The target was a prolamin-like domain-containing protein from Malvaceae: MEMTCAREVFTSIFKSGAVTKKCCGELKVLGKVCHDAFVKKTLEHPIYENLSELAIAKKSTKTWNPCASVIDISPSSSA

The starting antibody Fv, numbered sequentially along each chain, was: VH: QITLKESGPTLVKPTQTLTLTCTFSGFSSSESQFGESWIRQPPGKALEWLASILRTGSKWYNPSLKSRLTVTKDTSKNQVVLTMTNMDPVDTATYYCARVDLNGFNYWGQGTLVTVSS VL: DIQMTQSPSSLSTSVGDRVTITCRASQDIDDILAWYQQKPGKAPKLLIYDAIYPLSGVASRFSGSGSGTDFTFTISSLQPEDVATYFCQQHERYPLTFGQGTKLEIK

Predicted structure:
């Protein structure tokens, strides 16, 4: 995953912001299992140590669900 | 139908330890359930969250009361138990247990008034 | 810790009036905010979750709005059965915290 897309996904989960169609495509390629592992690993960061499990579940779902329904039209898939 | 009921003493003397039990029934098949919490409300005052015990076994305590609180869960009995040490008259309140789901505190017991007096 | 500040502390108005209650969080809580109704001698009842979504079975006159730090709860047309205390609660971070409540009365 490109660093700019990793940053978009992080800010969508833990702060605010949308994930672009391009970065949604990269997230879908990464997969739900890896997405969930990323969320779990990030919860270990001190700045987020007191986030509730309910809040994290909602933020993760808010990022994943819209991206999962996006049709990937990335030019790189035409190679 | 999910129900919760608080049980325990209604009168406690200062310095004593309070033990409250929340018994729940009517299992939900929802996988979004996160656990149970204890919340209290002094007469005429705001609600105060005390502790949570999550489905994973993780426990969280109100930091202002953490040294006095212990929460445990017995899944075989469908019970969550709160212990609060060194009770004081300012701890007089209605004590609620509540179940947490994706919407928040969606299910509450009716509450039990605990009076702390000499 | 995230402090939740409600306004007003009490409100007296007439049946049919629009009621607005505000809740301010001391830190950004995204939209992880709930509104509860509590009638005297009863447990709280969840009305609105995630700032804006009414729970199933909640009357359509109840609504919520806002995100971040500023939130609003509205009763579009007050009914006699709506006399209660209303309060917000944030579920973003531990410790979980409640607003002090708004006591709603009818003139």
């Amino acid at each position: 995953m490109e660093m700019t897309c990793a940053r978009e996904v992080f800010t969508s989960i833990f702060k605010s912001g949308a994930v672009t169609k391009k970065c949604c495509g990269e997230l879908k390629v990464l997969g739900k299992v890896c997405h969930d592992a990323f969320v779990k690993k990030t919860l270990e960061h001190p700045i987020y140590e007191n986030l509730s499990e309910l809040a994290i579940a909602k933020k993760s779902t808010k990022t994943w669900n819209p991206c999962a329904s996006v049709i990937d039209i990335s030019p790189s898939s035409s190679a | 139908q999910i129900t919760l009921k608080e049980s325990g003493p209604t009168l406690v003397k200062p310095t004593q330890t309070l033990t409250l039990t929340c018994t729940f029934s009517g299992f939900s098949s929802s996988e979004s359930q996160f656990g149970e919490s204890w919340i209290r409300q002094p007469p005429g005052k705001a609600l105060e969250w005390l502790a949570s015990i999550l489905r994973t076994g993780s426990k969280w305590y109100n930091p202002s009361l953490k040294s006095r609180l212990t929460v445990t869960k017995d899944t075989s009995k469908n019970q969550v138990v709160l212990t609060m040490t060194n009770m004081d008259p300012v701890d007089t309140a209605t004590y609620y247990c509540a179940r947490v789901d994706l919407n928040g505190f969606n299910y509450w017991g009716q509450g039990t008034l605990v009076t702390v007096s000499s | 810790d995230i402090q939740m500040t409600q306004s007003p502390s009490s409100l007296s108005t007439s049946v049919g009036d629009r009621v607005t209650i505000t809740c301010r969080a001391s830190q950004d809580i995204d939209d992880i905010l709930a509104w509860y109704q509590q009638k005297p001698g009863k447990a709280p009842k969840l009305l609105i979750y995630d700032a804006i979504y009414p729970l199933s079975g909640v009357a359509s006159r109840f609504s919520g709005s806002g995100s971040g730090t500023d939130f609003t709860f509205t009763i579009s047309s007050l009914q006699p059965e709506d006399v209660a205390t209303y309060f917000c609660q944030q579920h973003e971070r531990y410790p979980l915290t409640f607003g002090q409540g708004t006591k709603l009365e009818i003139k």

All structures and changes in binding described here were computed predictions, not measurements.

## Trial 1

The VH F34Y/VL Y94W variant, set against the starting design, was predicted to be an equivalent binder. VL W94 kept the backbone hydrogen bond to target N50 and the packing on S52, and added a hydrogen bond to E53. VH Y34 largely lost the phenylalanine's contacts with target E53, L54 and A57, although VH Q33 now met the first two. Gains and losses may have cancelled, and the starting design remained the incumbent.

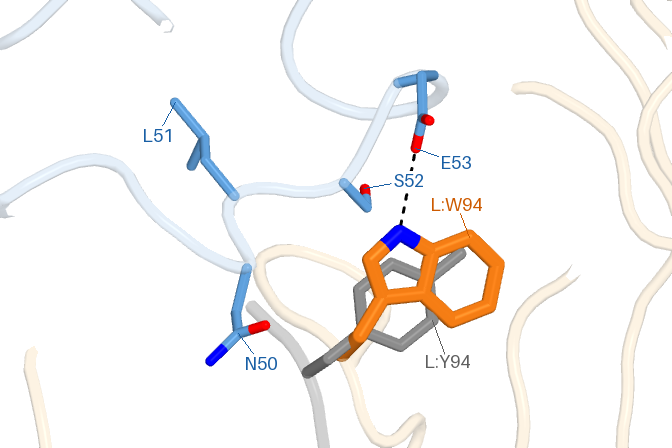
VL Y94W is shown with the old side chain in gray, the new one in orange and target N50, L51, S52 and E53 in blue. Only one of the repeated predictions is pictured each time, with dashes for its possible hydrogen bonds; a bond that most other predictions lack is treated as absent in the text.

## Trial 2

The modelled complex bearing VH L102D/VL Y94T was likely far looser than the incumbent's. VH L102 had made a backbone hydrogen bond to target K58, while VL Y94 had engaged target N50 and S52. The variant could not be placed reliably, leaving the cause unresolved, and it was discarded.

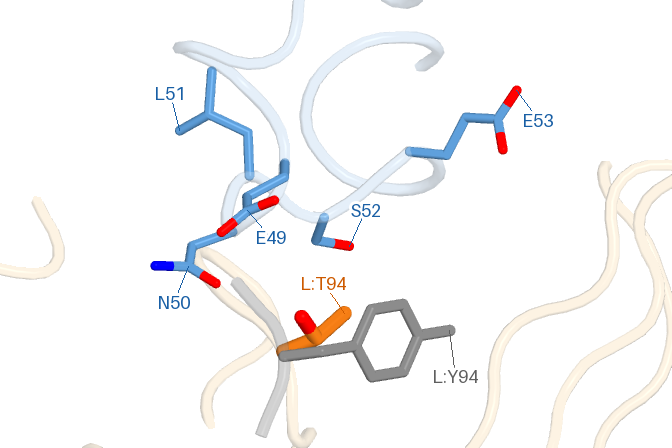
VL Y94T is shown beside target residues E49 to E53.

## Trial 3

With VH L54H/VL D30E/VL E92T included, the binder was expected to underperform the incumbent. VH H54 added a hydrogen bond to target E53, but VL E30 kept only the salt bridge to target K59, losing that to K62. VL T92 preserved the backbone bond to target S52 while losing the L51 packing and K59 salt bridge. The light-chain losses plausibly outweighed the gain, and the set was dropped.

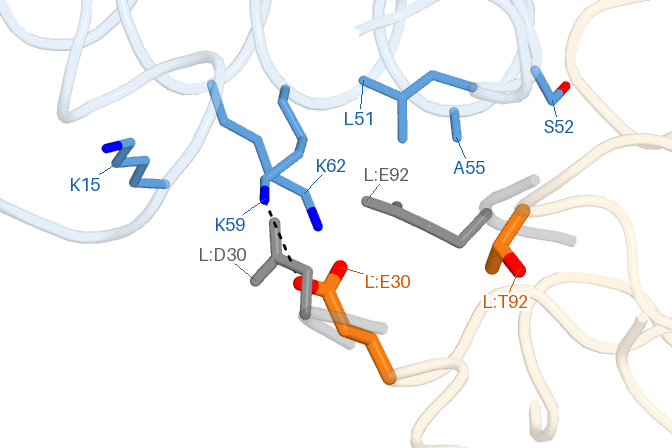
VL D30E/E92T is shown with target L51, S52, K59 and K62.

## Trial 4

VH F34L/VL I32L/VL Y94N appeared detrimental to predicted binding and was not kept. It removed aromatic rings that had lain against target S52, E53, L54 and A57, and reshaped the side chain facing target A55 and K58. Poorer packing is a possible cause, but there was no dependable model of the new contacts.

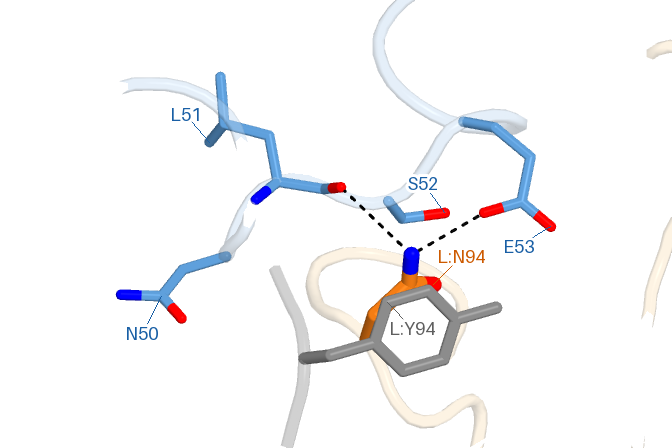
VL Y94N is shown near target N50, L51, S52 and E53.

## Trial 5

When VH W60H/D101E was introduced, computed binding stayed about level, and the incumbent stood. VH H60 exchanged packing on target N50 for packing and a hydrogen bond with E53, apparently an even trade. VH E101, like the aspartate before it, only grazed target L54.

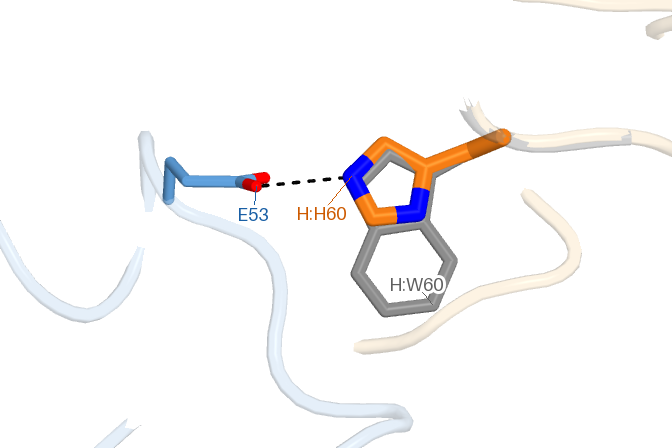
VH W60H is shown with target E53, the old binder laid onto the new pose.

## Trial 6

The VH L54N/VL D50V/VL R93Y variant was expected to bind about as tightly as the incumbent, which was retained. VH N54 added a hydrogen bond to target E53, and VL Y93 covered target N50 and L51 as the arginine had. VL V50 still rested against target K58 but could not pair with its charge, suggesting that this salt bridge was dispensable or compensated.

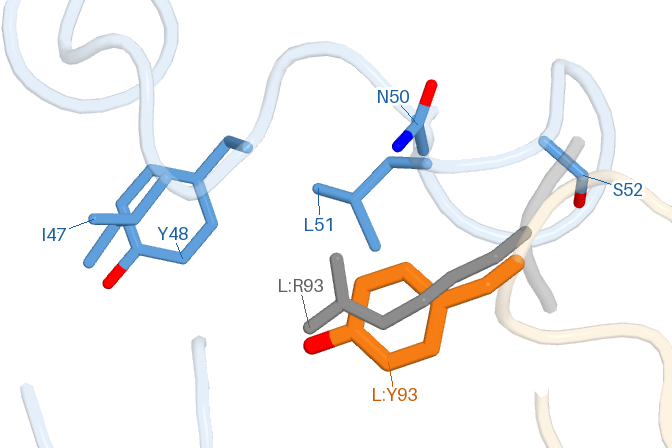
VL R93Y is shown alongside target N50 and L51.

## Trial 7

Set against the incumbent, VH L54I/VL Y49F/VL R93A gave a comparable binder in the predictions and was not adopted. VH I54 maintained the packing on target E53, and VL F49 lost only a marginal contact with target K58. VL A93 still met target N50 but no longer reached L51.

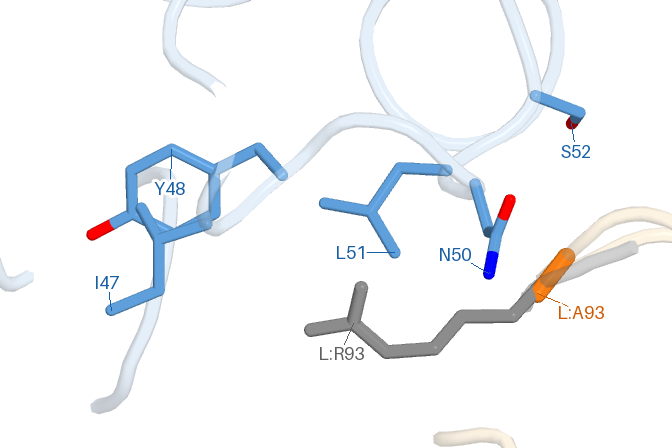
VL R93A is shown with target I47, Y48, N50, L51 and S52.

## Trial 8

With VH G104F/VL D31Y/VL E92L, the complex was predicted to be far looser, and the set was rejected. It removed the acids paired with target K62 and K59 and put a bulky ring where glycine had skirted target L54. Crowding or altered charge might have contributed, but no trustworthy arrangement emerged to distinguish them.

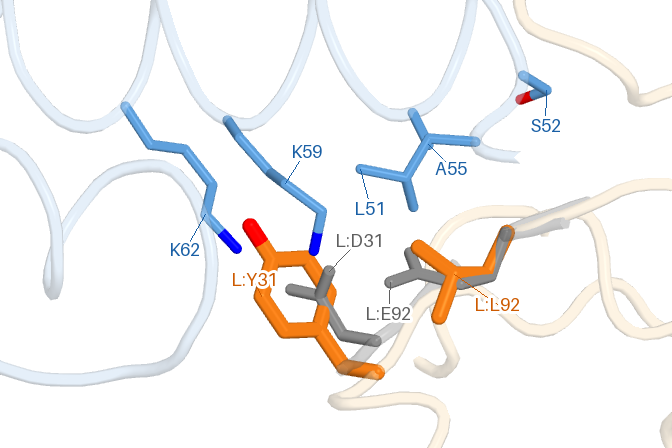
VL D31Y/E92L, laid onto the earlier design's pose, is shown with target L51, S52, K59 and K62.

## Trial 9

Carrying only VL Y49F/R93A, the binder was expected to track the incumbent closely and did not replace it. As in trial 7, the glancing contact with target K58 and the packing on L51 disappeared. Neither the tyrosine hydroxyl nor the long arginine side chain therefore seemed essential.

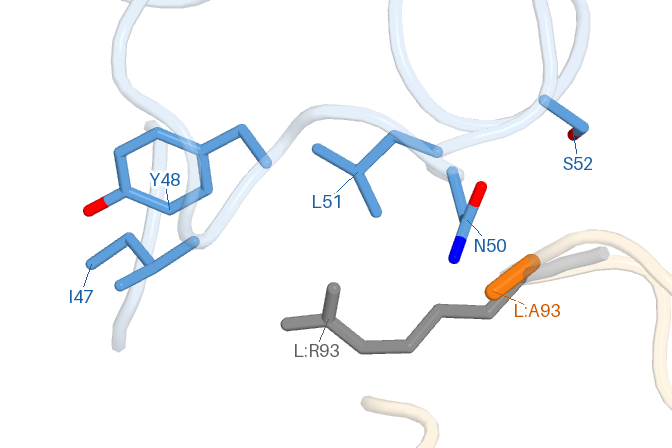
VL R93A is shown next to target N50 and L51.

## Trial 10

VL Y49R/D50E/Y94N appeared severely detrimental to computed binding and was discarded. VL Y49 and D50 had both faced target K58, where an arginine could introduce repulsion, and the VL Y94 ring was again removed from target S52. Both explanations remained tentative because the variant's placement was uncertain.

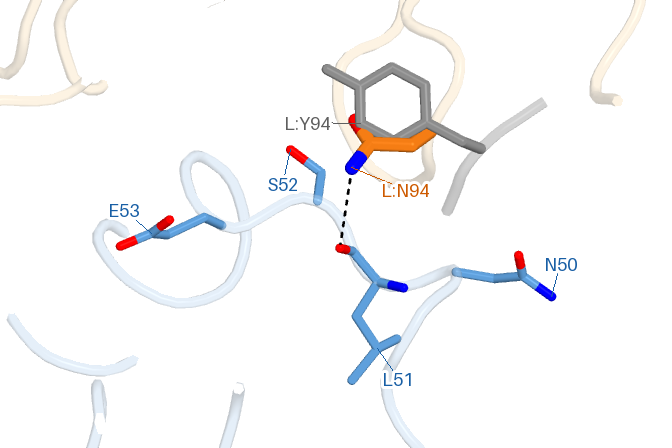
VL Y94N is shown with target residues N50 to E53.

## Trial 11

When VH Q33H/VH L102S/VL I32D was made, predicted binding fell, and the incumbent stayed. VH Q33 had lacked a stable contact, and VH L102 had made a backbone hydrogen bond to target K58. VL I32 had lain against target A55 and K58, where burying a carboxylate could be costly, although no reliable structure supported this inference.

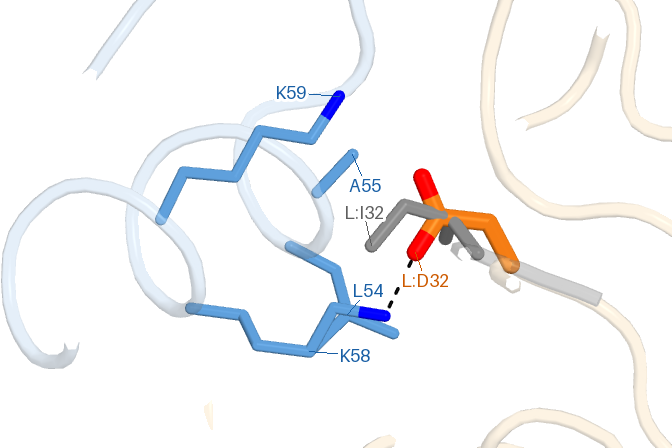
VL I32D is shown with target L54, A55, K58 and K59.

## Trial 12

The VL D50G/R93G variant was expected to bind far more weakly than the incumbent and was set aside. The side chains contacting target K58, N50 and L51 were gone, and no convincing complex was obtained. Since valine and alanine, respectively, had been tolerated at these positions, the glycines may have made the loops too flexible.

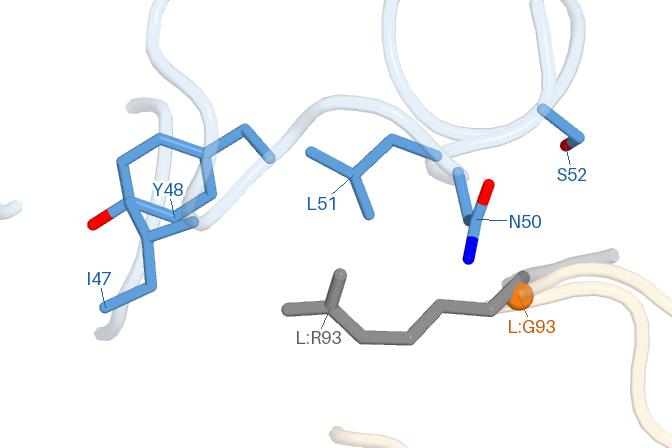
VL R93G, laid onto the earlier design's pose, is shown near target N50 and L51.

## Trial 13

The VH W60R/VH L102T/VL R93W variant was predicted to be a stronger binder and became the incumbent. Where tryptophan had touched target N50, VH R60 formed a salt bridge with target E53 and a hydrogen bond to the E49 backbone. VH T102 retained the backbone bond to target K58, and VL W93 the packing on target N50 and L51. The new charge pair was a plausible source of the gain, though no substitution was tested alone.

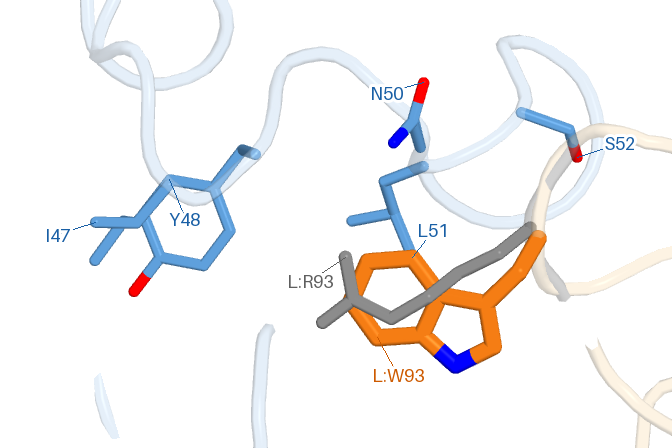
VL R93W is shown with target I47, Y48, N50, L51 and S52.

## Trial 14

The modelled complex bearing VL E92W/L96F was likely tighter than the incumbent's, and both substitutions were carried forward. VL W92 gave up the salt bridge to target K59 but kept the S52 backbone bond and extended its packing from L51 to A55, I56 and K59. VL F96 settled against target S52, which leucine had only brushed. VH F34 lost its contacts, while VH V100 and T102 gained packing on target L54. Broader nonpolar coverage of the target helix seemed to outweigh the lost charge pair.

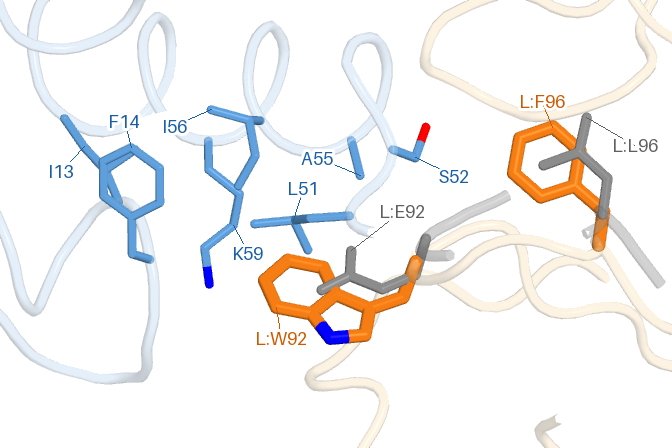
VL E92W/L96F is shown with target L51, S52, A55, I56 and K59.

## Trial 15

With VL D30T/D50T/Y94P included, the binder was expected to fall far short of the incumbent and was rejected. The aspartates had paired with target K58, K59 and K62. Proline lacks both an aromatic ring and an amide hydrogen, so it may have disrupted the packing of VL Y94 and its backbone bond to target N50. The new contacts could not be established.

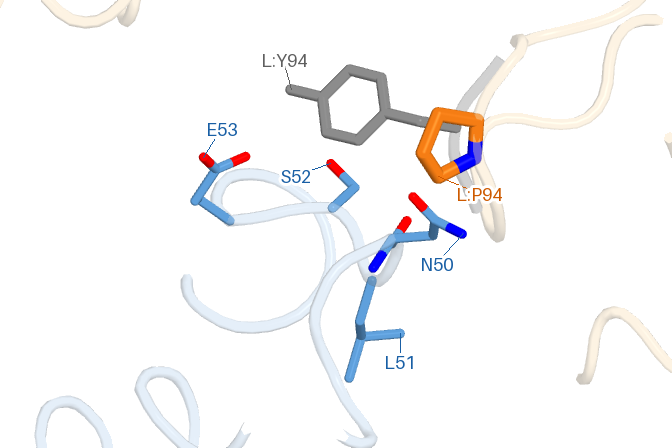
VL Y94P, laid onto the earlier design's pose, is shown with target residues N50 to E53.

## Trial 16

VH R60K/VL W92F appeared inconsequential for predicted binding, leaving the incumbent in place. VH K60 kept the salt bridge to target E53 without the bond to E49, and VL F92 reproduced the tryptophan's contacts, although VL H91 lost its bond to target S52. Positive charge and an aromatic ring thus seemed to matter more than the exact residues.

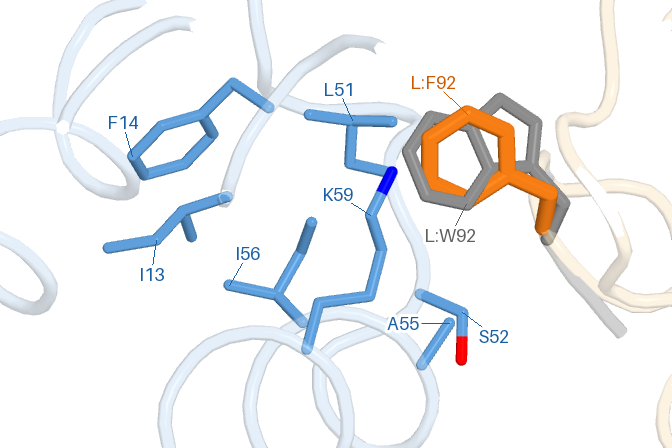
VL W92F is shown against target L51, A55, I56 and K59.

## Trial 17

When VH T102S/VL D31Y/VL D50T was introduced, computed binding rose, and the variant became the incumbent. VL Y31 replaced a salt bridge to target K62 with packing on K59 and K62, while VL T50 traded salt bridges to target K58 and K62 for a hydrogen bond to K58. VH S102 kept only its packing on target K58, and VL F96 gained contact with target L54. The long lysine side chains may suit packing and neutral hydrogen bonding, but each substitution had also appeared in a losing set, so the benefit probably depended on context.

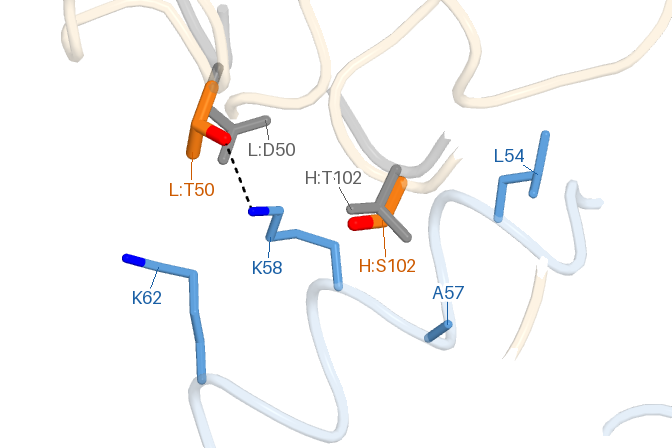
VH T102S/VL D50T is shown with target L54, A57, K58 and K62.

## The final design and the target's preferences

The best design overall came from trial 17 and carried VH W60R/L102S and VL D31Y/D50T/E92W/R93W/L96F: VH: QITLKESGPTLVKPTQTLTLTCTFSGFSSSESQFGESWIRQPPGKALEWLASILRTGSKRYNPSLKSRLTVTKDTSKNQVVLTMTNMDPVDTATYYCARVDSNGFNYWGQGTLVTVSS VL: DIQMTQSPSSLSTSVGDRVTITCRASQDIDYILAWYQQKPGKAPKLLIYTAIYPLSGVASRFSGSGSGTDFTFTISSLQPEDVATYFCQQHWWYPFTFGQGTKLEIK

It was predicted to bind far better than the starting design, with moderate confidence in the modelled interface.

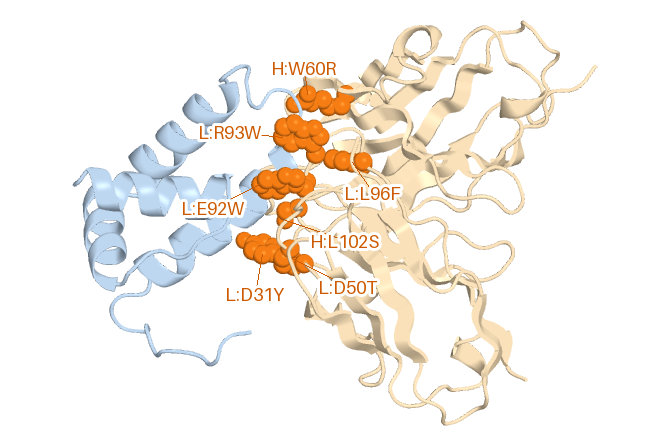
The final complex is shown with the target in pale blue, the binder in pale orange and side chains that differ from the start as orange spheres.

The predictions favored an interface built on VL residues 91 to 96, with backbone hydrogen bonds to target N50 and S52. They supported tryptophan or phenylalanine at VL 92 over target L51, A55 and I56, accompanied by phenylalanine at VL 96, and an aromatic residue at VL 94, whereas VL 93 was permissive. Around this core they favored arginine or lysine at VH 60 opposite target E53, and retention of the nonpolar VL I32. The target's lysines did not all need acidic partners: VL D30 stayed paired with target K59, but tyrosine at VL 31 and small polar residues at VL 50 and VH 102 served well together.

The predictions disfavored sets that put threonine, asparagine or proline at VL 94, threonine or leucine at VL 92, leucine or aspartate at VL 32, or glycine at both VL 50 and 93. Because every trial combined substitutions, these preferences remain inferences about individual positions.